# Mutating a minibinder against a Myroides PglD domain

A tryptophan sits at one end of the binding site, with a tyrosine nearby and a stretch of loops bearing asparagine, threonine and proline beyond. The target is a PglD N-terminal domain-containing protein from Myroides, possibly just one domain of it, and the binder is a helical miniprotein of 63 residues.

Target: MKKYLIYGKGGHGKVVEDTIYQLDNDNSVEYFDDTSNPYSESYEKEVELIIGIGNNEVRKRIVGEVKHRFATVIHPTAYVAPSAEIGEGTVVLANAVVQAEAKIGKHCIINANVTVDHDAIVEDYVCTYPASYIAGFACITEGQTLKPGQVVWKSEVF

Starting binder: SYEEDVPENIGEMTPEQREEYLGVIRQQRANVAANLAAGRGSRAEHEADDAMLADIEAELESQ

The two are predicted to dock like this:
């Protein structure tokens, strides 16, 4: 049983909450929301926080304002190879696959059924929409968004 | 590529690219089915994911 703080109560925030409950049914979640429950750095300051906002620029701005430590959340159905690296604040969602030697940066969204193939590099603040495919040795540069079903081919830089 | 900033669509892939991506999609559908059978994750989540992947597979096969 673990408590999480989620910054942002929109659609992505709900997906993160569902993922947290999939990890353990006894987990608990509380939200910050700019309108109804604004961020407070002194509230539950030992509890890890995850950003529940899909927009990359907004997520990056909020990361700069947050004083809480960031959680990294990996859905229990996702596969992450032992040699892969996952940066702080990143979420890896249902059935995503992160293969050997792949390197995922900070505060990324690796969405449902996304495959990040071997040796691929995903830089900070990238959002991938469901079913996108990042082939081996490809590089996704900071702040990019991959659209649903978008493919970045072997060794390409996007 | 797609018009207006969308990524390259499936119709613009080479036959080799379509085969590679089709293999990825089929593996993802198998993973979804395996997780459902094992009781990992939620049924609603798996059904939604499989439906989306099936649409992509059908589009790839139609090329």
């Amino acid at each position: 049983m673990k408590k999480y703080l989620i910054y942002g109560k929109g659609g992505h925030g709900k997906v993160v909450e569902d993922t947290i409950y999939q990890l353990d049914n006894d987990n608990s979640v509380e939200y910050f929301d700019d309108t109804s429950n604004p961020y407070s750095e002194s509230y539950e300051k030992e509890v890890e926080l995850i950003i529940g906002i899909g927009n990359n620029e907004v997520r990056k701005r909020i990361v700069g304002e947050v004083k809480h430590r960031f959680a990294t959340v990996i859905h229990p159905t996702a596969y992450v190879a032992p040699s892969a690296e996952i940066g702080e604040g990143t979420v890896v969602l249902a059935n995503a696959v992160v293969q050997a030697e792949a390197k995922i940066g900070k505060h990324c969204i690796i969405n449902a059924n996304v495959t990040v193939d071997h040796d691929a590099i995903v830089e900070d603040y990238v959002c991938t929409y469901p079913a996108s495919y990042i082939a081996g040795f490809a590089c996704i540069t900071e702040g990019q968004t991959l659209k649903p079903g978008q493919v970045v081919w072997k060794s390409e830089v996007f | 590529s797609y018009e207006e900033d969308v990524p390259e669509n499936i119709g613009e892939m080479t036959p080799e690219q379509r085969e590679e991506y089709l293999g990825v999609i089929r593996q993802q559908r198998a993973n979804v089915a395996a997780n459902l059978a094992a009781g990992r994750g939620s049924r609603a989540e798996h059904e939604a994911d499989d439906a989306m992947l099936a649409d992509i597979e059908a589009e790839l096969e139609s090329q």

All structures and binding outcomes here are computer predictions, with nothing measured. Each design adds mutations to the parent, the best binder so far, and is compared with it.

## Design 1: positions 20 and 42

With glutamine in place of Glu20 and tyrosine in place of Ser42, the predicted interaction loses much of the parent's strength. Gln20 preserves the hydrogen bond to target Tyr133 and the contact with Trp153. Tyr42, in a loop, presses against target Asp18 and Gln22, while binder Glu45 loses its hydrogen bond to target His75. The bulky ring may unsettle this edge.

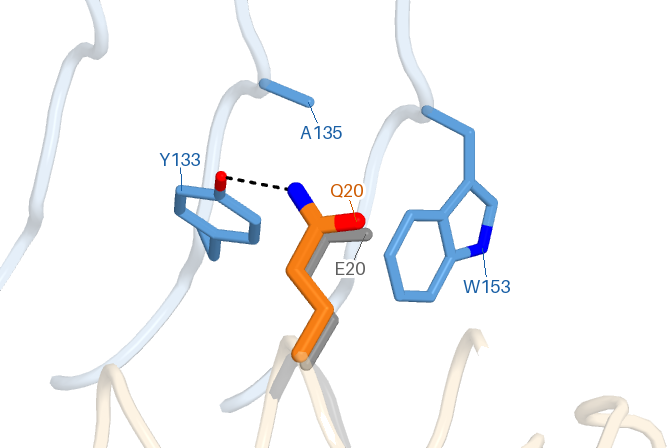
Glutamine in place of Glu20 near target Tyr133 and Trp153, with the old side chain gray, the new one orange and target residues blue. In every panel, a dashed line is a polar contact in that particular model; the text goes by what most predictions agree on, which may be fewer bonds.

## Design 2: positions 17 and 56

With phenylalanine in place of Gln17 and asparagine in place of Ile56, the binder is expected to bind far less tightly. In the parent, Gln17 of helix 2 rests against target Trp153, and Ile56 of helix 3 grazes target Ala131. The variant cannot be placed reliably, so the cause is unclear.

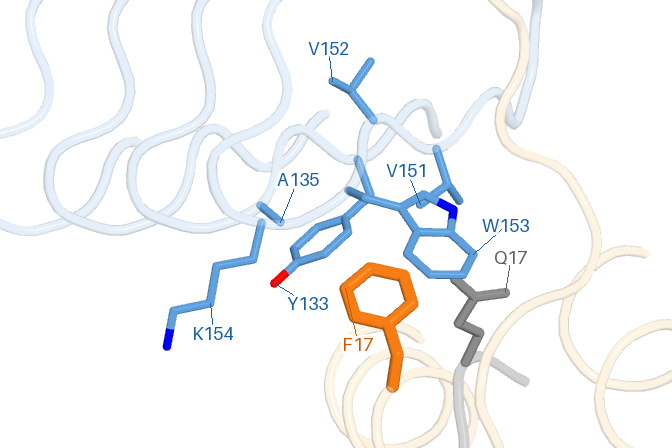
Phenylalanine in place of Gln17, near target Val151 and Trp153.

## Design 3: positions 31, 35 and 52

The variant with tyrosine in place of Asn31 and leucine in place of both Asn35 and Met52 is predicted to bind much worse. Its position is uncertain. Asn31 hardly meets the target, but Met52 covers target Pro130 and Ala131, and Asn35 makes a hydrogen bond to target Asn95 that leucine cannot supply.

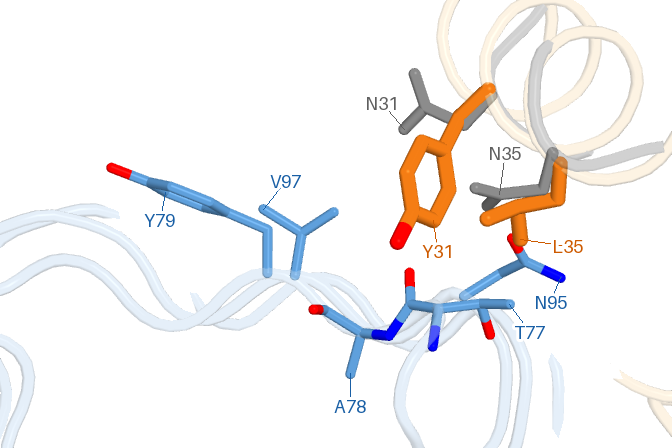
Tyrosine in place of Asn31 and leucine in place of Asn35, overlaid on the parent's pose near target Thr77 and Asn95.

## Design 4: positions 13 and 21

With leucine in place of both Met13 and Tyr21, the modelled interaction weakens sharply. Leu13 keeps target Trp153 but loses Val151. Leu21 still meets target Tyr133 and Val151 but, lacking a hydroxyl, gives up the hydrogen bonds to the backbone of Ala131 and Gly149. Binder Gln28 and Glu45 also lose hydrogen bonds, suggesting that the disturbance spreads.

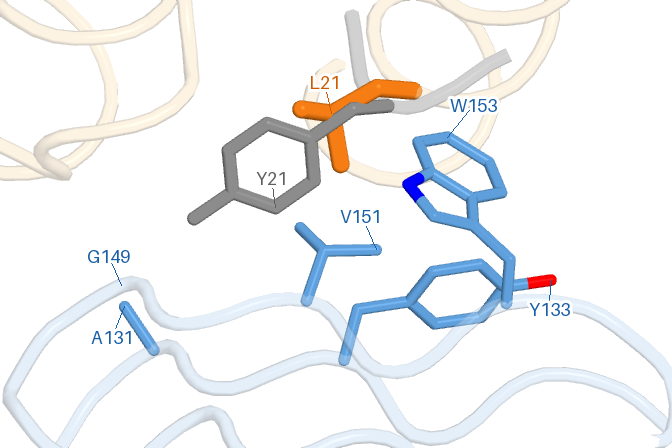
Leucine in place of Tyr21, near target Ala131, Tyr133 and Gly149.

## Design 5: positions 20 and 21

With phenylalanine in place of both Glu20 and Tyr21, binding is expected to be far looser, and no dependable arrangement emerges. Neither ring can make the parent's hydrogen bonds to target Tyr133 or the nearby backbone, a plausible reason for the loss.

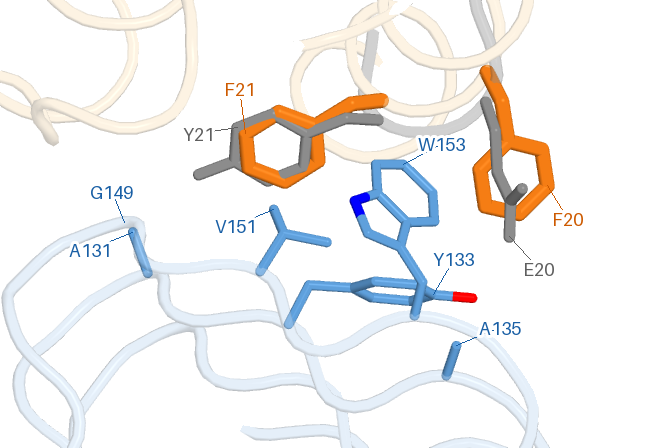
Phenylalanine in place of Glu20 and Tyr21, near target Ala131, Tyr133 and Trp153.

## Design 6: positions 5 and 28

The variant with glutamate in place of Asp5 and leucine in place of Gln28 is predicted to bind better. Leu28, in helix 2, stays against target Asn113 but drops glutamine's hydrogen bonds to Thr115 and the backbone of Asn95 and Asn113. These may not have repaid the cost of shedding water. Glu5 makes no lasting contact, but binder Glu8 gains a salt bridge to target Lys147, which may also help. This becomes the parent.

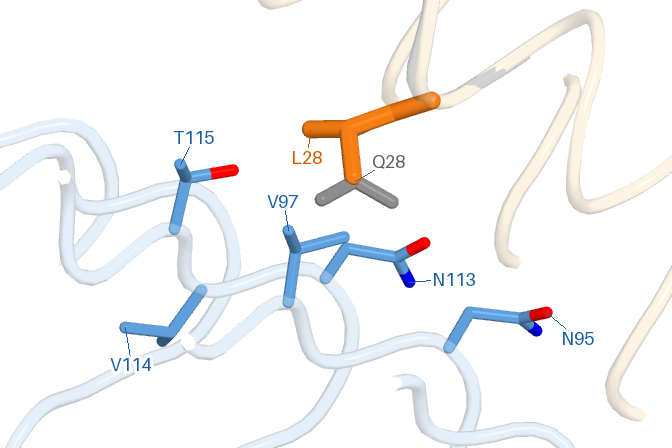
Leucine in place of Gln28, near target Asn95, Asn113 and Thr115.

## Design 7: positions 9 and 46

With valine in place of Asn9 and asparagine in place of His46, the computed interaction gains strength. Neither old residue holds a lasting contact, whereas Val9 lies against target Gln150 and Asn46 hydrogen-bonds to target Asn95. Binder Ser42 and Glu45 gain hydrogen bonds to target Gln22. These additions seem to outweigh losing the Glu8 salt bridge and Met52's contact with target Ala131. This is the new parent.

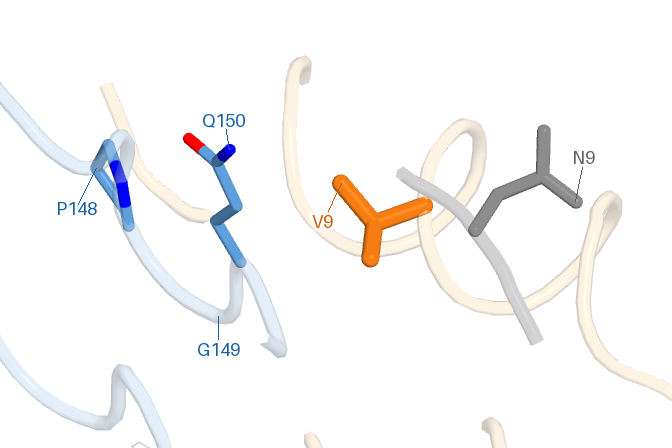
Valine in place of Asn9, near target Gly149 and Gln150.

## Design 8: positions 17 and 32

With arginine in place of Gln17 and proline in place of Val32, the binder is expected to bind far less tightly. It finds no convincing placement. Besides altering a neighbor of target Trp153, the variant puts a helix breaker where helix 2 leans on target Asn95.

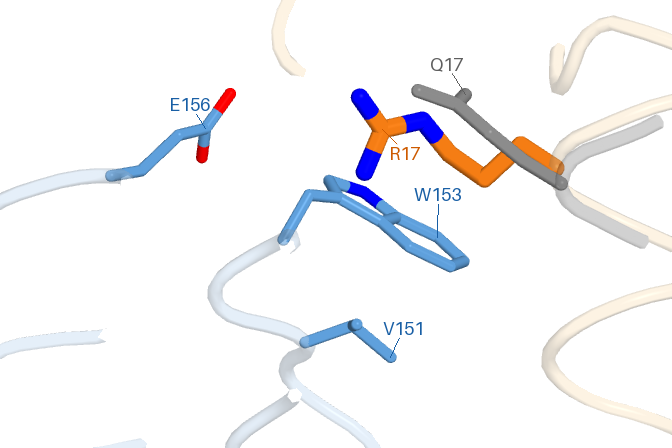
Arginine in place of Gln17, overlaid on the parent's pose near target Val151 and Trp153.

## Design 9: positions 13 and 17

The variant with valine in place of Met13 and arginine in place of Gln17 is predicted to bind much worse, again without a trustworthy pose. Both parent residues touch target Trp153. Short valine may not span Val151 and Trp153 as methionine does, though either mutation could be responsible.

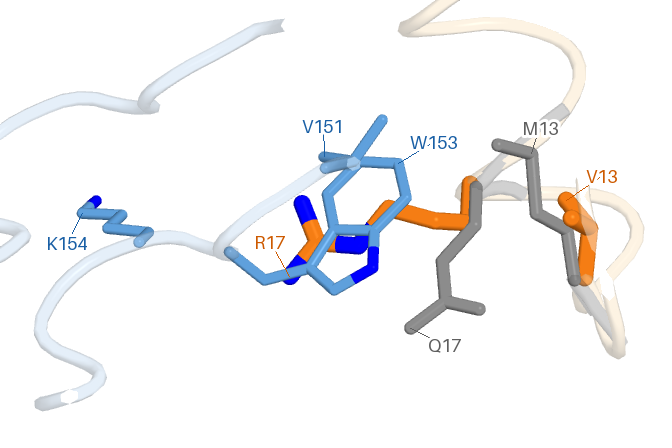
Valine in place of Met13 and arginine in place of Gln17, overlaid on the parent's pose near target Val151 and Trp153.

## Design 10: positions 17 and 35

With leucine in place of Gln17 and threonine in place of Asn35, the predicted interaction loses considerable strength, and the geometry is unresolved. Asn35 now hydrogen-bonds to both target Asn95 and the Thr77 backbone. Threonine, though polar, may be too short to bridge them.

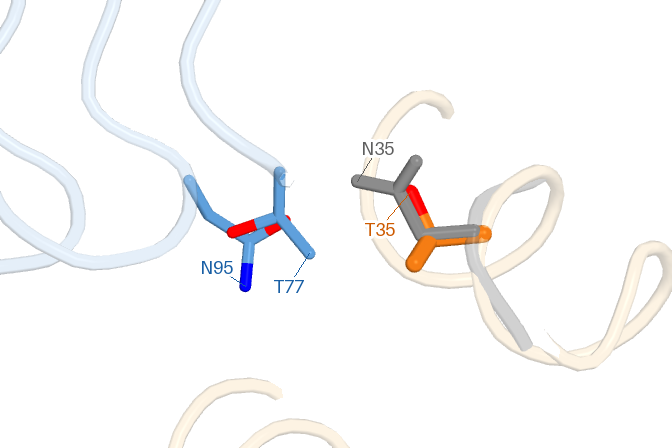
Threonine in place of Asn35, overlaid on the parent's pose near target Thr77 and Asn95.

## Design 11: positions 6, 28 and 40

With tyrosine in place of Val6, threonine in place of Leu28 and leucine in place of Arg40, far weaker binding is expected. Tyr6 extends from target Pro148 to Gly149, while binder Val9 loses target Gln150. Thr28 still meets target Asn113, and position 40 remains marginal. With new contacts also forming elsewhere, these changes hardly explain so large a drop.

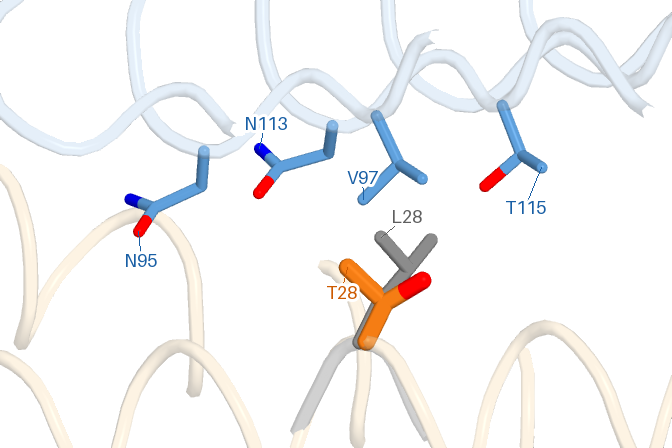
Threonine in place of Leu28, near target Asn95 and Asn113.

## Design 12: positions 32, 40 and 49

The variant with asparagine in place of Val32 and serine in place of both Arg40 and Asp49 is predicted to bind worse. Asn32 only brushes target Asn95, and Ser40 stays peripheral. Ser49 keeps a hydrogen bond to target Asn113 but loses the one to Asn95, as does binder Asn46. A looser hold around Asn95 may be the cost, despite a new bond to it from the binder's Leu28 backbone.

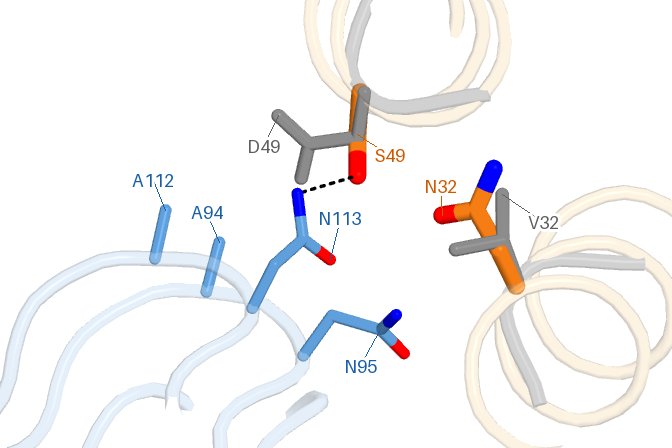
Asparagine in place of Val32 and serine in place of Asp49, near target Asn95 and Asn113.

## Design 13: positions 2 and 28

With phenylalanine in place of Tyr2 and glutamine in place of Leu28, the modelled interaction weakens. Phe2 settles against target Pro148, but binder Val9 loses target Gln150. Gln28 restores hydrogen bonds to target Thr115 and the Asn95 backbone to no overall benefit. Together with design 6, this suggests that leucine suits the position better.

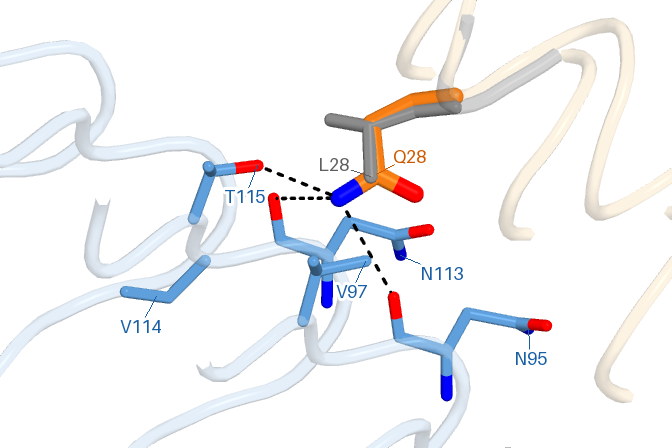
Glutamine in place of Leu28, near target Asn95, Asn113 and Thr115.

## Design 14: positions 5, 20 and 21

With tyrosine in place of Glu5, isoleucine in place of Glu20 and methionine in place of Tyr21, the binder is expected to bind far less tightly. Its placement is doubtful. Glu5 lies against target Pro148 in the parent, but the likelier loss is the hydrogen bonding of Glu20 and Tyr21 to target Tyr133 and Ala131.

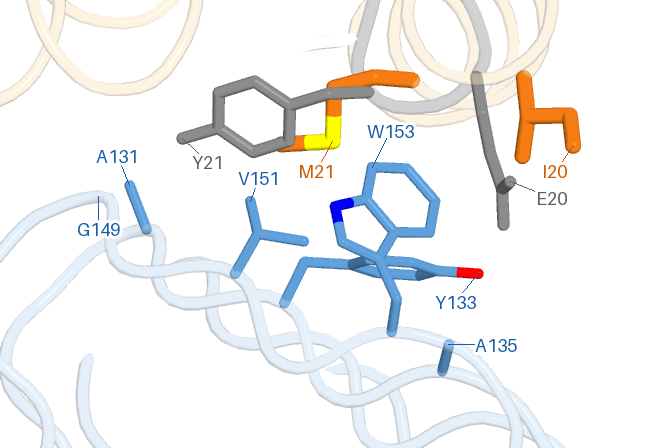
Isoleucine in place of Glu20 and methionine in place of Tyr21, near target Ala131 and Tyr133.

## Design 15: positions 17 and 46

The variant with tryptophan in place of Gln17 and leucine in place of Asn46 is predicted to bind much worse. No credible complex forms. Leucine cannot keep the hydrogen bond to target Asn95, and the spot beside target Trp153 may prefer glutamine's slim, neutral, polar side chain.

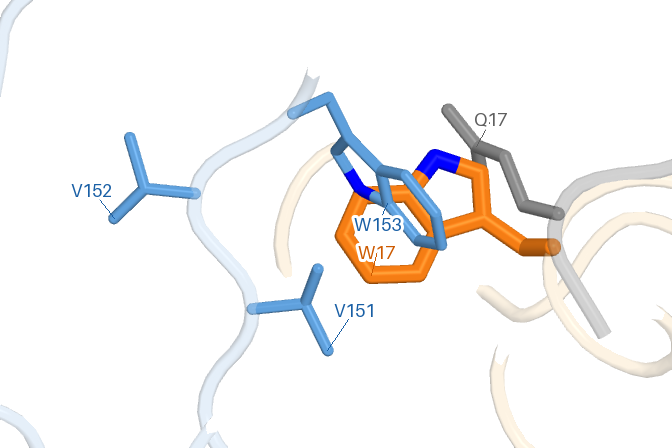
Tryptophan in place of Gln17, overlaid on the parent's pose near target Val151 and Trp153.

## Design 16: positions 20, 21 and 35

With tryptophan in place of Glu20, threonine in place of Tyr21 and leucine in place of Asn35, the computed interaction weakens greatly, leaving the pose uncertain. The replaced residues hydrogen-bond to target Tyr133, Ala131, Thr77 and Asn95, so helix 2 probably loses anchors at both ends.

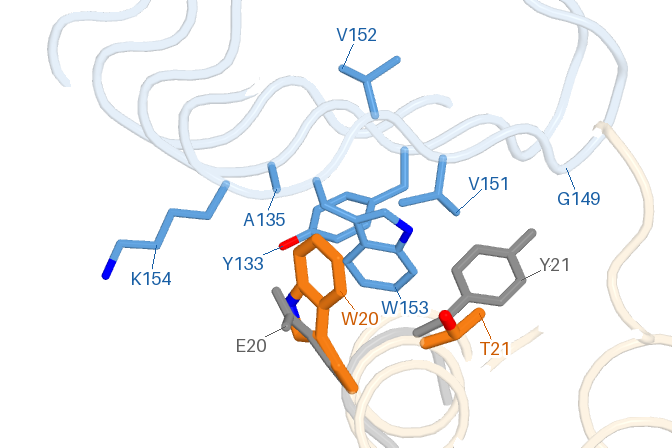
Tryptophan in place of Glu20 and threonine in place of Tyr21, overlaid on the parent's pose near target Tyr133 and Trp153.

## Design 17: positions 7, 45 and 49

With alanine in place of Pro7, valine in place of Glu45 and serine in place of Asp49, the binder is expected to bind more tightly. Position 7 has no lasting contact either way. Val45 gives up hydrogen bonds to target Gln22 and His75 but rests against Gln22 and removes a negative charge near Asp18, plausibly easing repulsion. Binder Ser42 adds a hydrogen bond to Gln22. Ser49 bonds to target Asn95 and, through backbone, to Asn113; it also appears in design 12, so its value may depend on its neighbors. These mutations are kept.

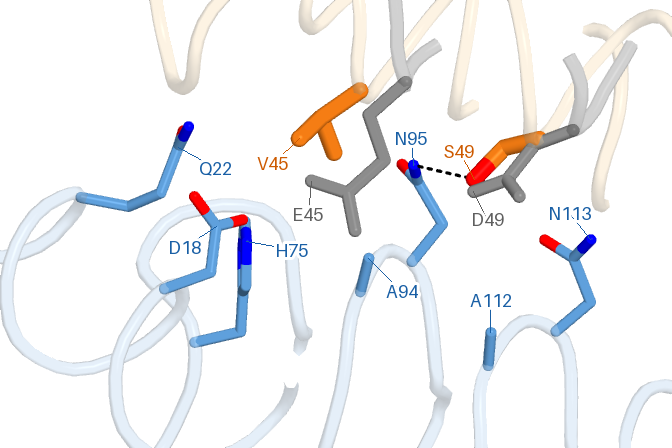
Valine in place of Glu45 and serine in place of Asp49, near target Asp18, Gln22, Asn95 and Asn113.

## The resulting binder

Design 17 is the best overall, combining the mutations of designs 6, 7 and 17. It has a confidently modelled interface and is predicted to bind far better than the starting binder.

Final binder: SYEEEVAEVIGEMTPEQREEYLGVIRQLRANVAANLAAGRGSRAVNEASDAMLADIEAELESQ

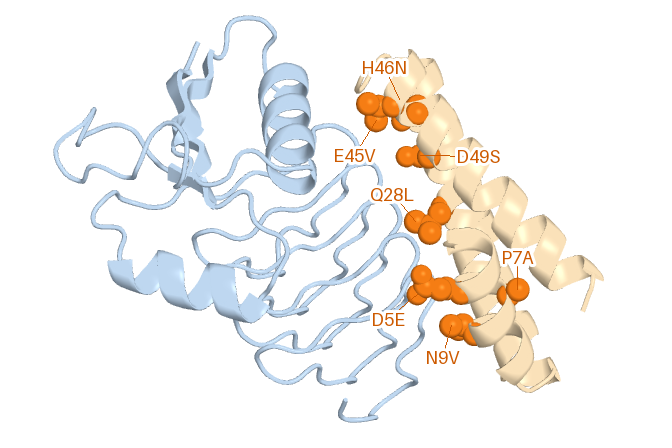
The final complex, with the target pale blue, the binder pale orange and side chains that differ from the start as orange spheres.

## What this target wants

No mutation is tested alone, so these preferences are inferences. Around target Tyr133, Val151 and Trp153, the predictions favor keeping binder Met13, Gln17, Glu20 and Tyr21, which combine close packing with hydrogen bonds to Tyr133 and the Ala131 backbone. Every design altering this group fares far worse.

Around target Asn95, they favor compact hydrogen-bonding side chains, namely binder Asn35, Asn46 and Ser49, alongside nonpolar Val32. Binder Leu28, Met52 and Leu53 provide hydrophobic cover for target Asn113. At the edges, they favor valine at binder position 9 against target Gln150, and small, uncharged residues at 42 and 45 beside target Gln22.

The predictions argue against an acid near target Asp18, proline within helix 2, and hydrophobic replacements for binder residues 20, 21, 35 and 46.